The target is a putative RpoE6 RNA polymerase sigma factor from Alphaproteobacteria, with the sequence: MTPDQFKSEMIALLPRLRRFALSLTRSGPDADDLLQEACTIALQKWEQYDPAQPFDRWMFRVVRNLWVSEVRKRQVRQGQGQVDAQDAPELHAAGSADETLEAKQIRRKVTDLGEELSQPLLLVCAEGYSYREVADLLGIPVGTVMSRIHRARKQLVSGLVSEGAGRS

The starting design is an 86-residue minibinder, with the sequence: PSREVVEELKRLIRELRRKIRRGEDIRPVLRRIRRILEENRAQRPELVAAIEDVKKEPDPPEVSREQNEEIRREAGPNAFIVFIMI

Folding the sequences together gives this model.
């Protein structure tokens, strides 16, 4: 892979990377900052990328590792730090323009699950990861991935039923 | 939703899970599931809740990258709901 190919692939991946960063940070500005730093690191360390591995998997790992480090820093300095951004409309506005209203409501409920449950589900459903690939990315057992997806599904079903989300 | 629609969806989800585990062609089953979901748009949440019996299996199937792409392509806007059901 040439440096120009690397930059081109990274640029093409930015919308997906931003969606992932939004799911982690729950804030548009924080997601943009995280993404900018991830791109800087990727450009500095691109020779460490193994071309036998999917490029998107490598980039998602860069973003994920940076967020883990940032969460640790915030917990040390702020005691709790992370504010739930449930009324952050830009998180749902990051969806595609051709999404239905129902799909936007479901995506919003996925982000409301919290990072622990929403990340495994989004990686599988939106980014095409296998359960084993999610386990590897997040550093957790495959069984934990499966149980978290199971719990995420149960919570989403409860939310869908209580809303009575019938529509045309 | 009618009991017949719920039972047909349960059968299709069980078939989908088996085909995922065996690496078989999942496209025909996905098209049938999509049709049911689109024909019953107003009752999708109740349909998803009604198939809870299918989720009693000990582990959801591991979905390969290729199968994930097929689900997203064939189910279209319903792909997320399909992932919730399996």

The site is largely helical. It combines nonpolar target residues, including Ile106, Val110, Leu121, Leu122, Cys125, Ala126 and Leu156, with charged ones such as Asp56, Glu102, Glu127 and Arg153. Every structure and every effect on binding described here is predicted by computation, and none is measured. Each mutant of the binder is compared with the parent sequence, meaning the best-ranked design up to that point.

Phe83→Met, in helix 5 of the binder, ranks better than the starting design. With phenylalanine here, the binder cannot be placed reliably on the target, so there are no earlier contacts to compare. Met83 lies against target Val124 and Cys125, and its backbone forms a hydrogen bond with target Arg153. A flexible, unbranched side chain may fit this surface more easily than a rigid ring. This mutant becomes the parent sequence.

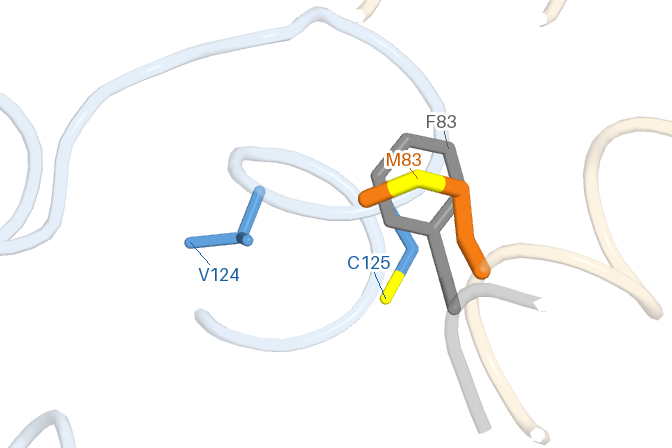
Phe83→Met beside target Val124 and Cys125, with the old side chain in gray, the new one in orange and the target's residues in blue. These views use one predicted model apiece and draw its polar contacts as dashes; the text counts only contacts that most of the models share.

With Arg65→Gln, in helix 4, predicted affinity falls steeply. Binder Arg65 forms a salt bridge with target Asp56, although it also lies near the like charge of target Arg57. Glutamine is polar but neutral, and the mutant has no dependable bound arrangement. The attraction to Asp56 therefore seems to outweigh any repulsion, and arginine stays.

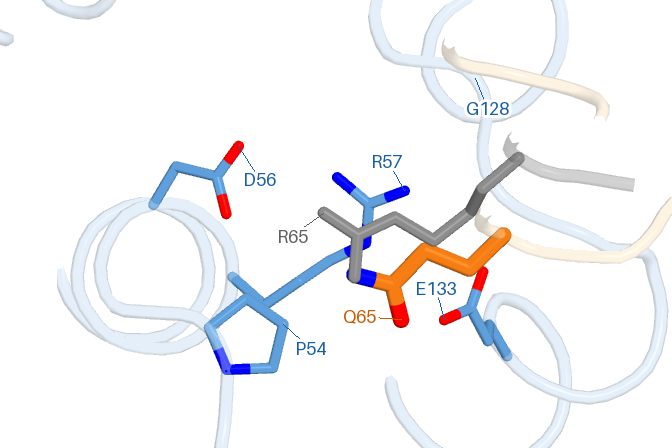
Arg65→Gln with target Pro54, Asp56 and Arg57.

Computed binding goes down for Ala49→Met, in helix 3. Both side chains rest against target Val161, so the larger one gains no new partner. Its bulk may be awkward here, but the contacts alone do not explain the decline. Alanine is kept.

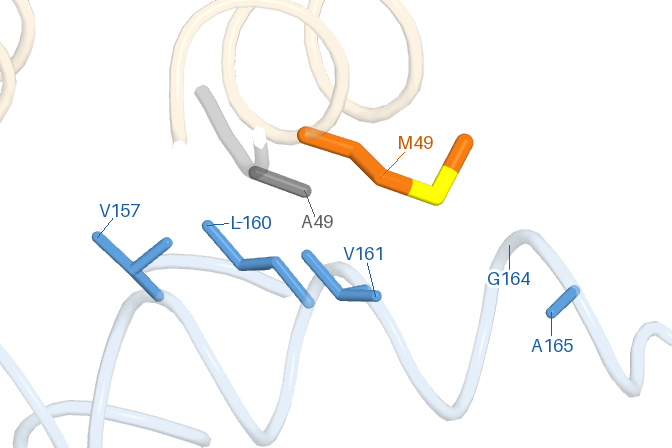
Ala49→Met near target Val157, Leu160 and Val161.

The mutant combining Arg41→Thr, in a loop, with Phe80→Tyr, in helix 5, ranks far worse. In the parent sequence, Arg41 only grazes target Glu102, whereas Phe80 sits among target Ile106, Val110, Leu122, Cys125 and Ala126. The mutant's position on the target is uncertain. Pushing a hydroxyl group into that nonpolar patch is a plausible cause, although the two effects cannot be separated. Neither mutation is retained.

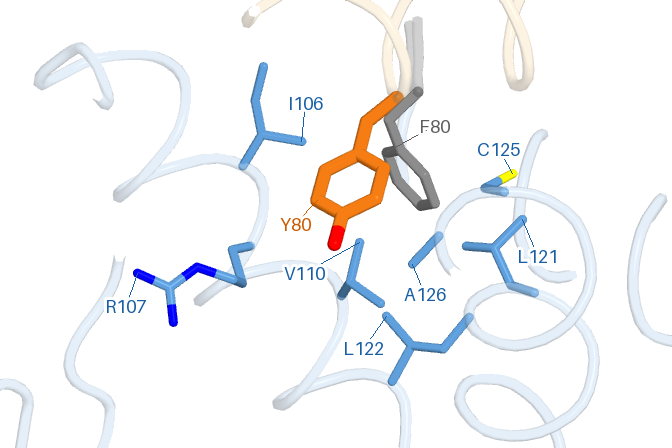
Phe80→Tyr among target Ile106, Val110, Leu122, Cys125 and Ala126.

Glu62→Arg, in the loop before helix 4, sends computed binding sharply down. Binder Glu62 leans on target Tyr131, accepts a hydrogen bond from its backbone and forms a salt bridge with target Arg132. Arginine cannot accept that bond and would set one positive charge beside another, which probably explains why no reliable complex emerges. The parent sequence keeps its glutamate.

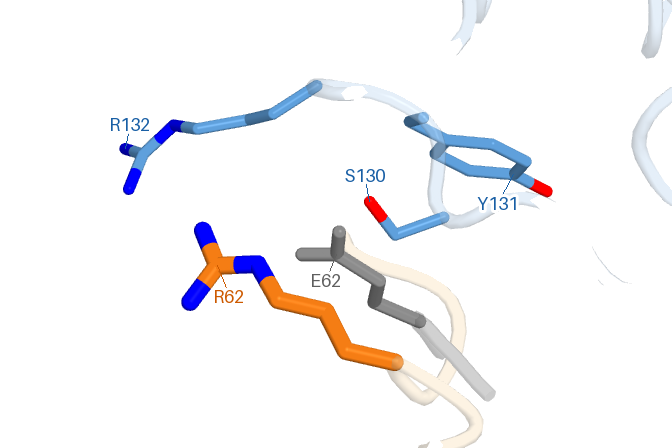
Glu62→Arg beside target Ser130, Tyr131 and Arg132.

When Asn68→Met in helix 4 accompanies Ile84→Gln in helix 5, predicted affinity falls. Met68 keeps the asparagine's contact with target Gly128 and also reaches Ala126. Ile84 touches target Leu121 and Leu156, while Gln84 holds only Leu156 and makes a backbone hydrogen bond to target Arg153. Elsewhere, binder Arg72 gains a salt bridge to target Glu127 and a hydrogen bond to its backbone but approaches target Arg16, and binder Asp59 leaves target Met146. A polar amide beside the leucines may cost more than these gains repay, though neither mutation is tested alone. Both are dropped.

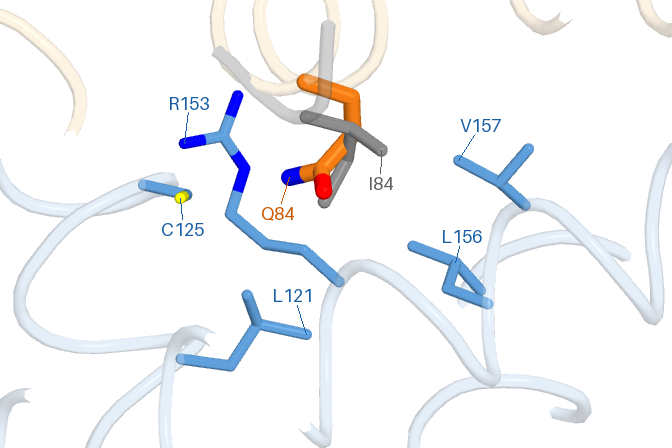
Ile84→Gln with target Leu121, Arg153 and Leu156.

Pro77→Glu, in the loop before helix 5, leaves the ranking about the same. Proline brushes target Glu99, and glutamate brushes target Thr100 instead. Binder Arg72 again nears target Arg16, and binder Asp59 loses target Met146. Such light contact at position 77 may explain why the added charge matters so little. Proline remains.

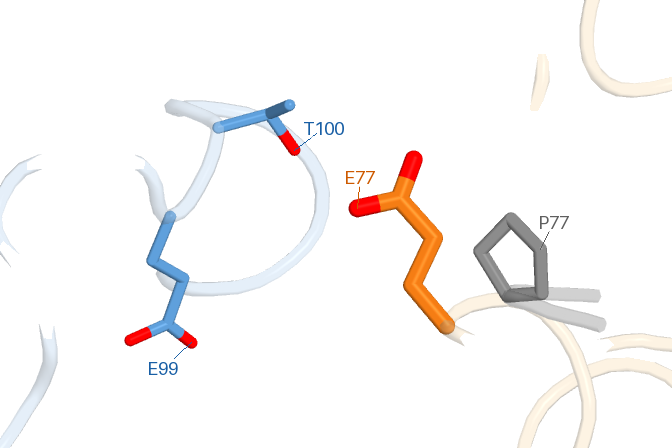
Pro77→Glu next to target Glu99 and Thr100.

Phe80→Leu together with Ile86→Glu, at the binder's C terminus, produces a large fall in predicted affinity. The mutant cannot be positioned with confidence. Leucine is hydrophobic but may be too small to span the patch that the ring covers, from target Ile106 to Ala126. Ile86 makes only marginal contact with target Arg153, so suspicion rests mainly on position 80, although the new charge could contribute. The pair is discarded.

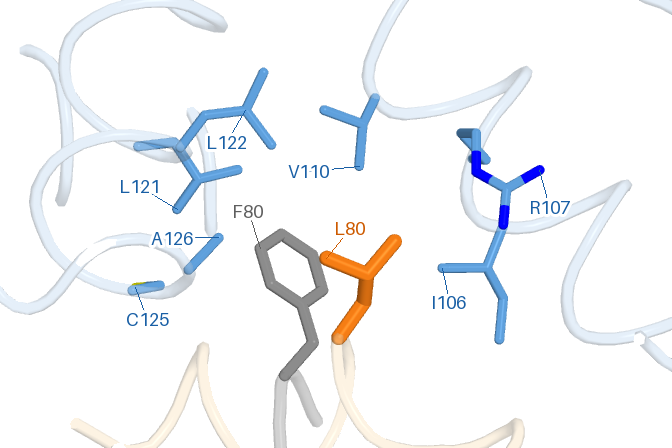
Phe80→Leu among target Ile106, Val110, Leu122, Cys125 and Ala126.

Computed binding is essentially unchanged by Arg41→Ile. The arginine skims target Glu102, and the isoleucine skims both Thr100 and Glu102, while binder Asp59 loses its contact with target Met146. The charge at this loop position appears to contribute little, which also points toward Tyr80 as the trouble in the earlier mutant carrying Thr41. The parent sequence is unaltered.

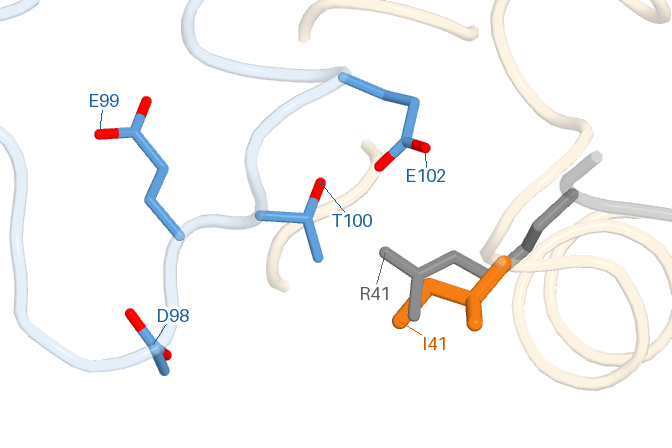
Arg41→Ile near target Asp98, Glu99, Thr100 and Glu102.

Arg65→His with Met83→Val ranks far worse, and the complex is poorly defined. Histidine is shorter than arginine and mostly neutral, so it is unlikely to sustain the salt bridge to target Asp56. Valine, short and branched, suits a helix less well than methionine and may not reach target Val124 and Cys125. Either mutation could account for the result, and neither is carried forward.

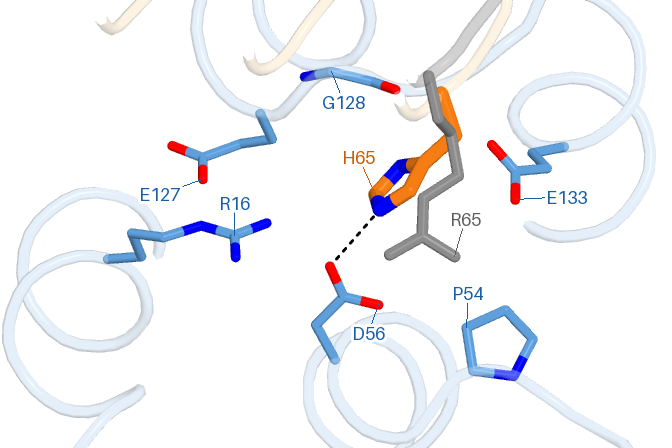
Arg65→His with target Pro54, Asp56 and Glu127.

For Met83→Pro, computed binding goes down by a wide margin. No trustworthy placement remains in which to look for the methionine's contacts with target Val124, Cys125 and Arg153. Proline lacks both its reach and the amide hydrogen that a regular helix needs, so it may distort helix 5, which also carries Phe80 and Ile84. Met83 is retained.

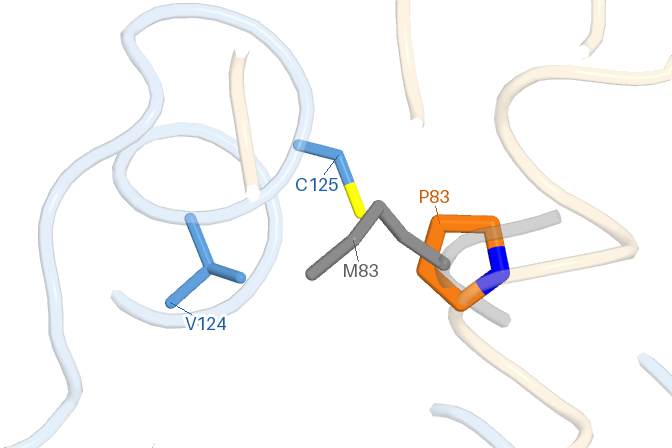
Met83→Pro beside target Val124 and Cys125.

Arg44→Ile, in helix 3, raises predicted affinity. Despite their opposite charges, binder Arg44 hardly meets target Glu102, whereas Ile44 settles against it. Binder Pro77 also gains contact with target Thr100. A compact nonpolar side chain may fit along the glutamate's carbon atoms better than a long, mobile one. The mutation joins Met83 in the parent sequence.

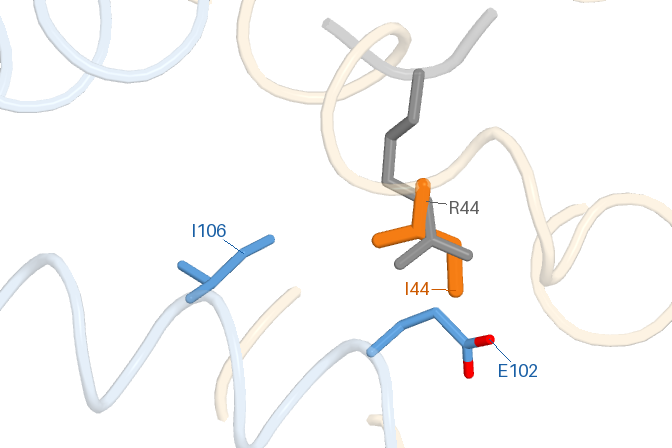
Arg44→Ile with target Glu102 and Ile106.

The combination of Arg72→Glu, in helix 4, and Pro77→His ranks far worse than this new parent sequence. Binder Arg72, though close to target Arg16, lies along target Glu127 and donates hydrogen bonds to the backbone of Ala126 and Glu127. Binder Pro77 rests on target Glu99 and Thr100. The mutant has no well-defined binding mode. Glutamate cannot donate those bonds and may be repelled by Glu127, and the earlier tolerance at position 77 hints that position 72 matters more, without clearing histidine. Both mutations are set aside.

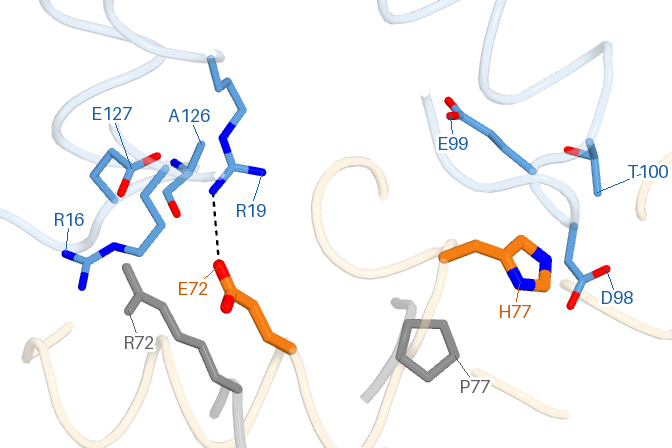
Arg72→Glu and Pro77→His with target Arg16, Glu99, Thr100, Ala126 and Glu127.

With Ala42→Gly, in the loop before helix 3, and Asn68→Phe, in helix 4, computed binding goes up substantially. Ala42 scarcely reaches target Glu102, but in the mutant both Gly42 and its neighbor Gln43 form backbone hydrogen bonds to it, while a salt bridge from binder Arg41 to the same glutamate is lost. Phe68 covers target Ala126, Glu127 and Gly128, where asparagine meets only Gly128. Glycine may let the loop turn its backbone toward the acid, and the ring probably buries more surface. The gain belongs to the pair, and both enter the parent sequence.

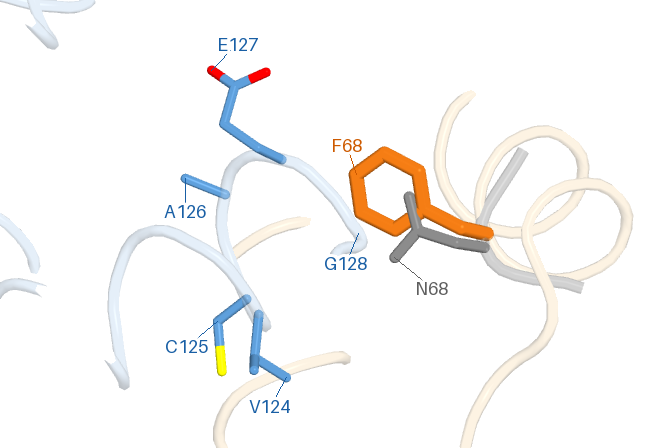
Asn68→Phe beside target Ala126, Glu127 and Gly128.

Predicted affinity falls for Glu62→Tyr paired with Met85→Tyr, in helix 5. Binder position 62 exchanges its contact with target Tyr131 for one with Ser130, and position 85 goes from a faint touch on target Arg153 to no consistent partner. Binder Gln43 loses its hydrogen bond to target Glu102, although binder Lys55 now lies against target Arg153 and binder Asn78 forms a hydrogen bond with target Thr100. The result fits a preference for glutamate at position 62 but does not isolate it. Neither tyrosine is kept.

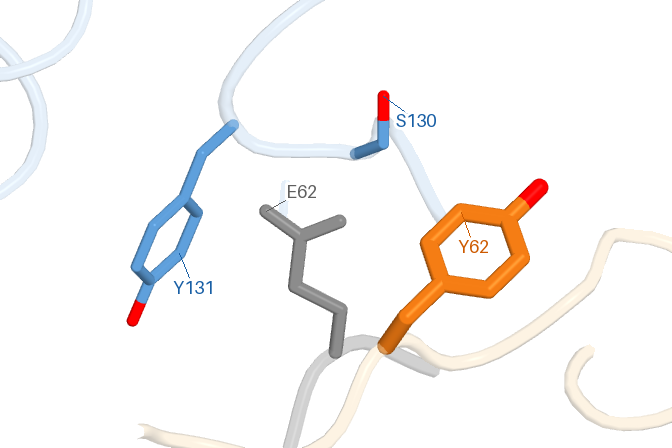
Glu62→Tyr next to target Ser130 and Tyr131.

Lys55→Ile, in helix 3, ranks about level with the parent sequence. Lysine sits near the like charge of target Arg153, whereas isoleucine fits against Arg153 and Val157. Binder Ala49 also gains contact with target Val161, and binder Lys56 meets target Lys154 and forms a hydrogen bond with target Ser158. These contacts look favorable and do not explain the absence of a gain. Lysine stays.

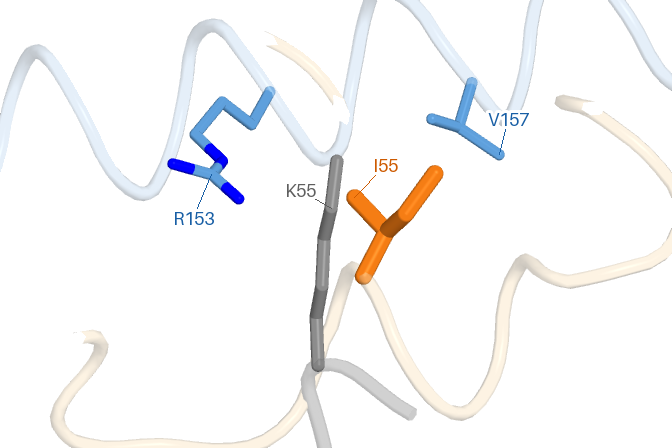
Lys55→Ile near target Arg153 and Val157, with the old binder laid onto the new pose.

The best design overall carries Ala42→Gly, Arg44→Ile, Asn68→Phe and Phe83→Met. It ranks far better than the starting design and has a confidently predicted interface. Its sequence is: PSREVVEELKRLIRELRRKIRRGEDIRPVLRRIRRILEENRGQIPELVAAIEDVKKEPDPPEVSREQFEEIRREAGPNAFIVMIMI

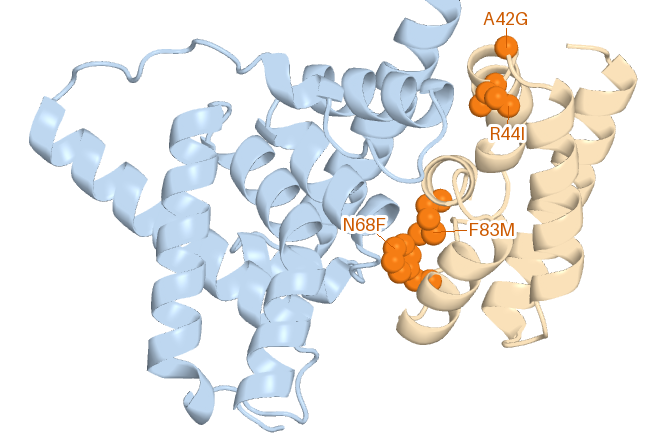
The whole final complex, with the target in pale blue, the binder in pale orange and the side chains that differ from the start as orange spheres.

Against this target, the predictions favor a hydrophobic face on binder helix 5. Phe80 occupies the patch around target Ile106, Leu122 and Cys125, Ile81 meets target Ala103 and Ile106, flexible Met83 lies on target Cys125, and Ile84 contacts target Leu121 and Leu156, with backbone hydrogen bonds tying the helix to target Arg153. Around this core they favor binder Arg65 opposite target Asp56, binder Glu62 beside target Tyr131 and, less certainly, arginine at position 72. Target Glu102 is best met by nonpolar Ile44 and the backbone of a loop containing Gly42, a glycine supported only jointly with aromatic Phe68 over target Ala126 to Gly128.

The predictions disfavor phenylalanine or proline at binder position 83, loss of the positive charge at 65, charge reversal at 62 and methionine at 49. Paired mutations also caution against tyrosine or leucine at 80, a polar side chain at 84 and an acid at 72. Positions 41, 55 and 77 each tolerate a substitution without benefit, and additional contacts alone do not guarantee a rise in predicted affinity.